# Tuning a nanobody against a plant DRBM protein

The target is a DRBM domain-containing protein from Pentapetalae, possibly a single domain of it: MFKSNLQNFCQSKSWLLPKYSTTKEGYDHCPLFKASVIVNGATYNTPYFSKSSKDAQNLVAELALEHLTEWRMFG

The starting binder is a 118-residue nanobody: QVQLVEYGGGSVQAGGYLRLSCVASGSISSLYGTGWYRQAPGKERELVASIMRSGLTVYADSVKGRFTISRDNAKNTVYLQMNSLKPEDTAVYYCAAALGRGSRTLYWGQGTQVTVSS

A model of the two together, with the target as the first chain:
């Protein structure tokens, strides 16, 4: 859901689509995940671990969209 | 109202490092977000890195992997560790803060000069 919202936001601005990456840490039976997303020349990084890669990507998409819509005082 | 004071600027050779500090007059944990911007002569001010109340970090692609933003809420201080400095990083670096969600105005420090010689 948040990944789709971020994609739609980027399309509305004629920006390249978001590009995600995920890092796995922890033990094989208890893995932890972080994610990053590149949007319009900037990289957004999750502040804490998630229990799945999908959750990490959704988290970074949510936080990036919030930043892009709330912190955008430079445009 | 929030007052911000930058420390740590200076001159270094390419490949060197500096650590900038931004000390806030109020509680930094109550701010929506804080960040570092820079402006080179004849250029527009640009985002370098930011750290939001949520803990989200953001880096411009030009500094990703070389610069690290962090904060110490107990000291009301935001840091920018700058490694592998390049002449292109030469600029006045400004600390900025947003008080609340949806804020249209950033509060700015006075800036600190960083000069990187080849």
């Amino acid at each position: 859901m948040f990944k789709s919202n971020l994609q739609n936001f980027c399309q509305s601005k004629s920006w390249l689509l978001p590009k995600y990456s995920t890092t796995k840490e922890g033990y094989d039976h208890c893995p932890l995940f972080k994610a990053s997303v590149i949007v319009n020349g900037a990289t957004y990084n999750t502040p804490y671990f998630s229990k799945s890669s999908k959750d990490a990507q959704n988290l970074v998409a949510e936080l990036a969209l919030e930043h892009l819509t709330e912190w955008r005082m430079f445009g | 109202q929030v007052q911000l004071v930058e420390y740590g600027g200076g001159s270094v050779q390419a490949g060197g490092y500096l650590r900038l500090s931004c000390v806030a007059s109020g509680s930094i944990s109550s701010l929506y977000g804080t960040g570092w911007y820079r402006q080179a002569p004849g250029k527009e001010r640009e985002l370098v890195a930011s750290i939001m109340r949520s803990g989200l970090t953001v880096y411009a692609d030009s500094v990703k992997g070389r610069f690290t933003i962090s904060r110490d809420n107990a000291k009301n201080t935001v840091y920018l560790q700058m490694n592998s400095l390049k002449p292109e990083d030469t600029a006045v670096y400004y600390c900025a803060a947003a008080l609340g969600r949806g804020s249209r105005t950033l509060y700015w420090g006075q800036g600190t000069q960083v000069t990187v010689s080849s």

The site spans a target strand (A42 to N45), a helix (including L63, E66, H67 and E70) and the tail from W71 onward. The binder's CDR2 pairs with the strand and lies against the helix, while CDR3 meets the helix and tail. Numbering is sequential along each chain, not by an antibody scheme.

All structures and binding outcomes here are computed, not measured. Each trial mutates the parent, the best design so far, and is compared with it.

## Trial 1

What does T34F, in CDR1, do?

Prediction: It scores about level with the parent, which stays. The binder's T34 has no stable contact, and phenylalanine only grazes target W71, apparently too little to matter.

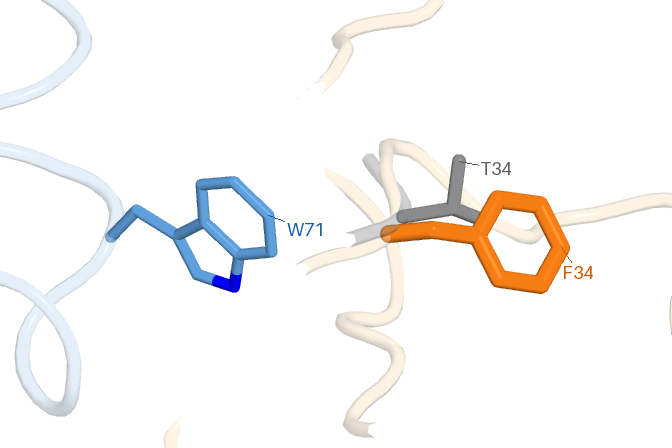
T34F beside target W71, with the old side chain gray, the new one orange and target residues blue. Each close-up shows one of several predicted models, with close polar atoms joined by dashes; the text counts only contacts that most of the models share.

## Trial 2

How does S54D, in CDR2, fare?

Prediction: It underperforms in silico and is dropped. Serine lightly touches target P47 and L63. Aspartate puts a negative charge near target E66, so repulsion is a likely cause. Binder L106 also loses its packing on target F74.

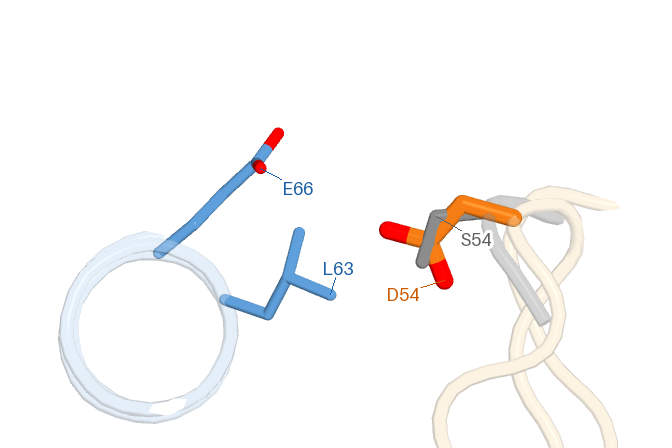
S54D with target L63 and E66.

## Trial 3

What follows from Y32L, in CDR1?

Prediction: The model sees little difference, and the parent is retained. Leucine packs against target E70 as tyrosine does, suggesting that this contact needs no aromatic ring. Binder S50 gains packing on target W71, without evident benefit.

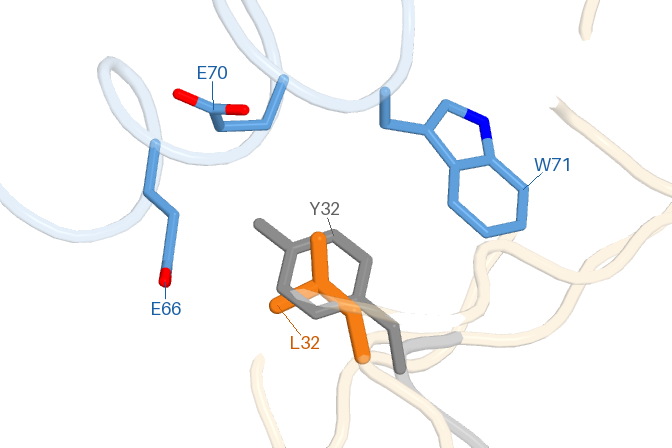
Y32L with target E66, E70 and W71.

## Trial 4

What is the effect of V58I, in CDR2?

Prediction: A predicted loss, so valine stays. Both residues pack against target Y44 and H67, and the contacts do not explain the drop. The larger branched side chain may fit awkwardly between strand and helix.

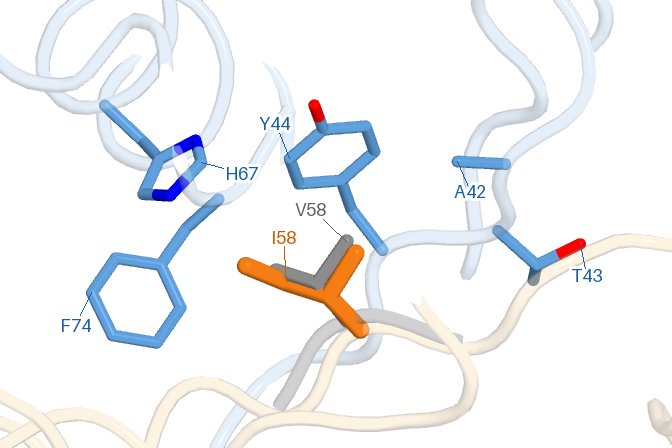
V58I with target A42, T43, Y44, H67 and F74.

## Trial 5

How does V58H compare?

Prediction: It is far less likely to bind, by the model, and is discarded. No reliable complex emerges. A rigid, polar ring probably suits the space beside target Y44 and H67 poorly.

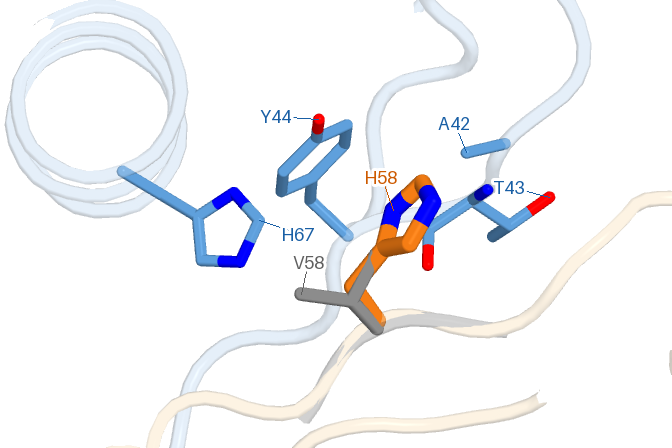
V58H, overlaid on the earlier design's pose, with target A42, T43, Y44 and H67.

## Trial 6

What does V58M do?

Prediction: It outperforms the parent in silico and replaces it. Methionine keeps the packing on target Y44 and H67 and also reaches A42. Its flexible, unbranched, nonpolar chain plausibly adapts to the gap. The gain comes despite two lost hydrogen bonds, one from binder T57 to target N45 and one from binder D61 to target T43.

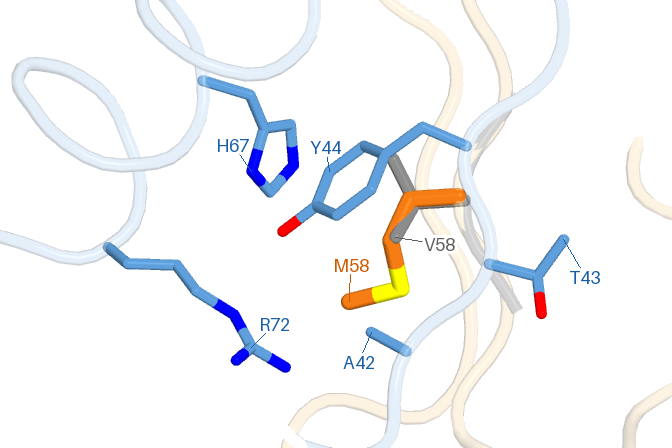
V58M with target A42, T43, Y44, H67 and R72.

## Trial 7

How does L56I, in CDR2, fare?

Prediction: A large predicted loss, and leucine stays. Leucine packs against target Y44, L63 and H67, whereas isoleucine misses H67. Binder L106 also comes away from target F74. Since the two side chains are isomers, shape is the likely issue: isoleucine branches closer to the backbone.

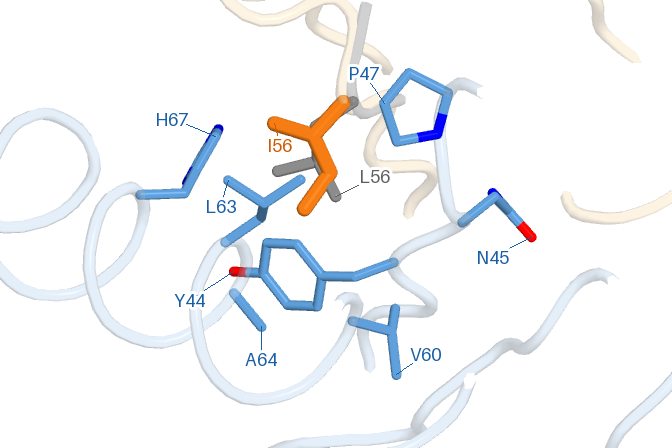
L56I with target Y44, N45, P47, V60, L63, A64 and H67.

## Trial 8

What follows from G100R, in CDR3?

Prediction: It scores above the parent and is carried forward. The contacts do not say why. Glycine brushes target F74, arginine has no stable partner, and binder R101 loses its salt bridge to target E66. An effect on loop shape or overall charge is possible.

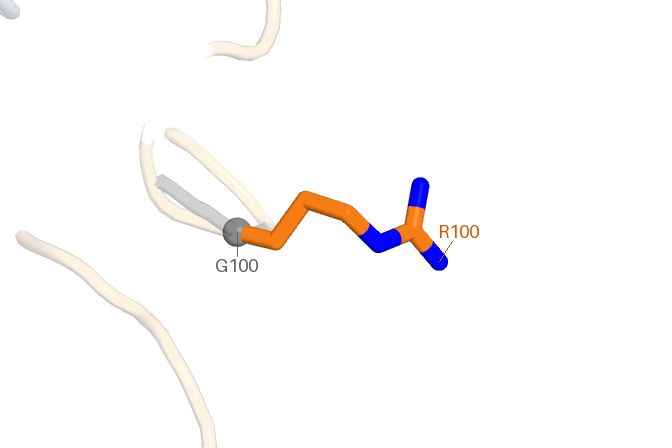
G100R, with no target residue near enough to draw.

## Trial 9

What is the effect of G35V, in CDR1?

Prediction: The variant is less likely to bind, by the model, and is set aside. Valine packs against target W71, which glycine only skims, and binder R101 regains its salt bridge to target E66. Both changes look favorable, leaving the loss unexplained.

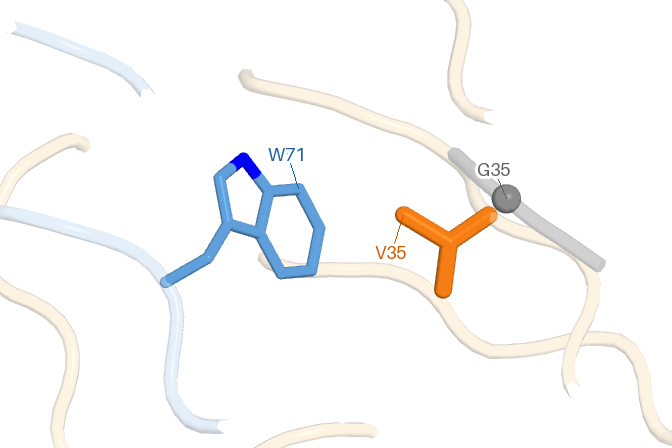
G35V beside target W71.

## Trial 10

What happens when G35V is combined with A98R, in CDR3?

Prediction: A predicted gain, and both mutations enter the parent. Binder V35 again packs against target W71. Binder R98 keeps alanine's packing on W71 and adds a hydrogen bond to the backbone of target E70, a natural pairing for arginine's long chain and polar tip.

The framework also grips the tail differently. Binder Y37 trades a hydrogen bond to target W71 for one to the backbone of target R72, and binder R45 bonds to the backbone of target G75. Since G35V alone scores lower, A98R makes the difference in this pair, though whether it needs the valine is untested.

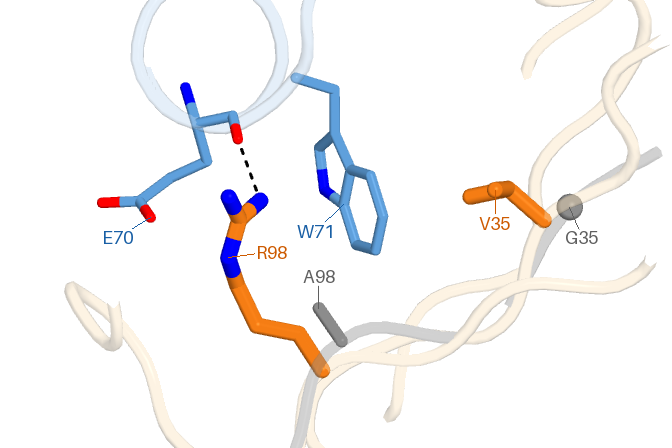
A98R and G35V with target E70 and W71.

## Trial 11

How does M58N compare?

Prediction: It scores far below the parent and is dropped. The model finds no dependable pose. A short, polar amide probably cannot replace methionine's packing against target A42, Y44 and H67.

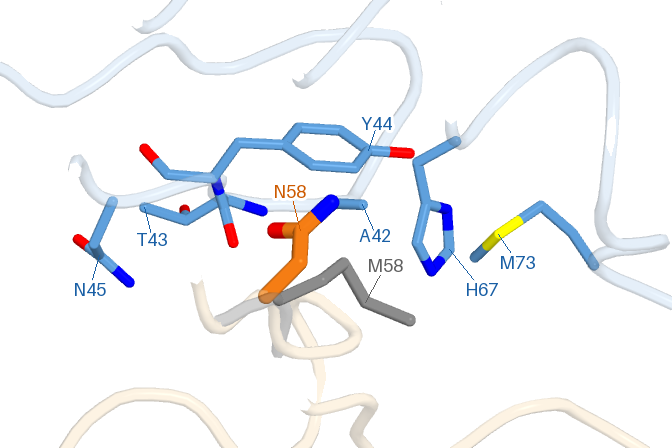
M58N, overlaid on the earlier design's pose, with target A42, T43, Y44, N45, H67 and M73.

## Trial 12

What do G33F, in CDR1, and Y59V, in CDR2, do together?

Prediction: The pair badly underperforms in silico, and neither is kept. Binder G33 grazes target W71, whereas phenylalanine packs against target E70. Binder V59 preserves tyrosine's backbone hydrogen bond with target T43.

New contacts appear, including binder L47 on target W71, but the tail suffers. The bond from binder Y37 to target R72, the backbone pairing of binder R45 with target G75, and binder E46's packing on target F74 all disappear. The added ring may shift the pose, but neither mutation is tested alone.

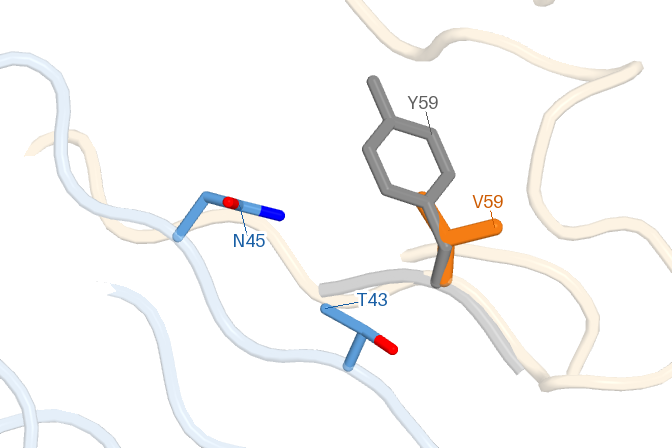
Y59V with target T43 and N45.

## Trial 13

What is the effect of S54N?

Prediction: No appreciable change is predicted, so serine stays. Asparagine packs against target L63, and the position gains a backbone hydrogen bond with target Y48, while binder T57 loses a hydrogen bond to target N45. Tolerance of this neutral amide supports the idea that aspartate's trouble is its charge.

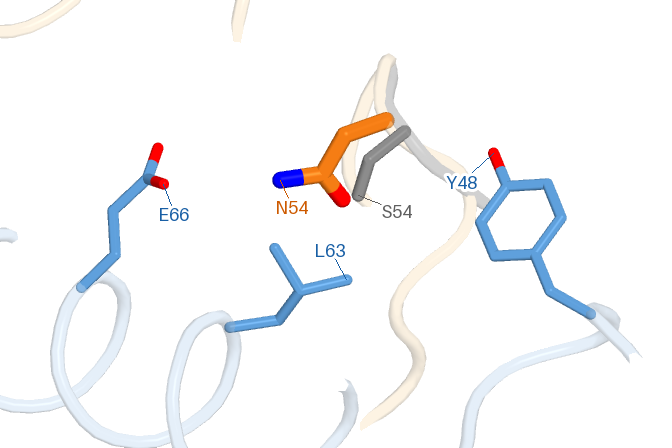
S54N with target Y48, L63 and E66.

## Trial 14

How does M58L fare?

Prediction: By the model it is much less likely to bind, and methionine stays. Leucine packs against target A42 and Y44 but not H67. Binder D61 regains its bond to target T43, yet binder Y32 loses packing on target E66, and the tail bonds to target R72 and G75 weaken or vanish. Nonpolar character alone seems insufficient here, and methionine's reach and flexibility probably matter too.

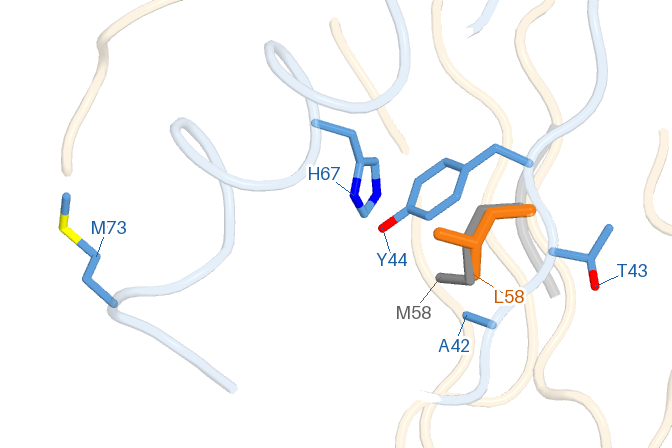
M58L with target A42, T43, Y44, H67 and M73.

## Trial 15

What follows from L56R?

Prediction: A steep predicted loss, so it is discarded. No trustworthy pose is found. A long, charged side chain is probably ill suited to the largely nonpolar patch that leucine covers on target Y44, L63 and H67.

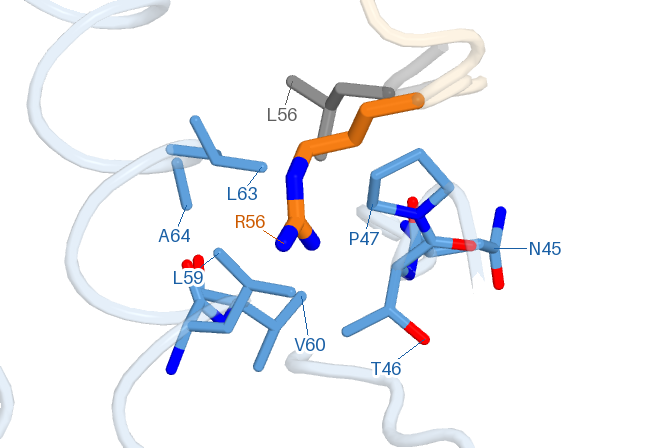
L56R, overlaid on the earlier design's pose, with target N45, T46, P47, L59, V60, L63 and A64.

## Trial 16

What does Y59I do?

Prediction: It scores about the same as the parent, which stays. The hydrogen bond with target T43 runs between backbones and survives the swap. This tolerance points toward G33F as the problem in trial 12, although isoleucine is not valine.

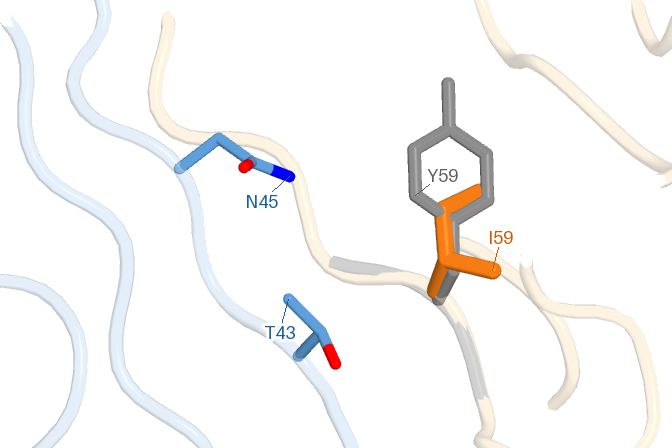
Y59I with target T43 and N45.

## The resulting design

The best design comes from trial 10 and carries G35V, V58M, A98R and G100R. It scores far above the start, with a confidently modelled interface.

Its sequence: QVQLVEYGGGSVQAGGYLRLSCVASGSISSLYGTVWYRQAPGKERELVASIMRSGLTMYADSVKGRFTISRDNAKNTVYLQMNSLKPEDTAVYYCAARLRRGSRTLYWGQGTQVTVSS

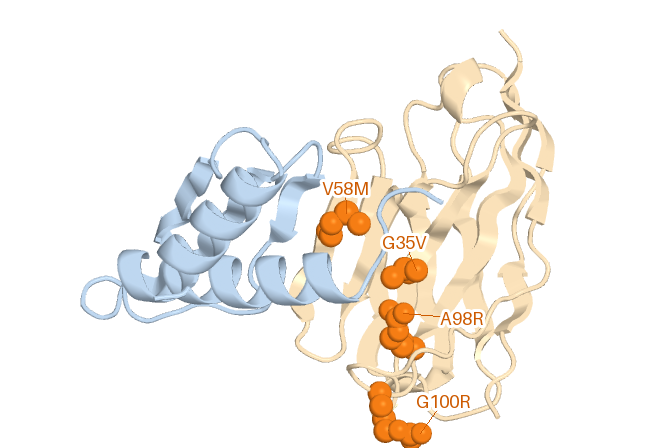
The whole final complex, target pale blue and binder pale orange, with side chains that differ from the start as orange spheres.

## What this target wants

The predictions favor a binder whose T57, Y59 and D61 pair through their backbones with target N45, T43 and G41. Beside this seam, they favor leucine at binder position 56 and methionine at 58, both nonpolar and both reaching target Y44 and H67.

Around target E70 and W71, they favor binder R98 together with V35, while framework Y37, R45 and L47 hold the backbone of the tail. Arginine is also preferred at binder position 100, for unclear reasons. Binder positions 32, 34 and 59 tolerate the nonpolar swaps tried singly.

The model disfavors isoleucine or arginine at binder position 56, branched or polar side chains at 58, a negative charge at 54 near target E66, G35V without A98R, and the G33F and Y59V pair.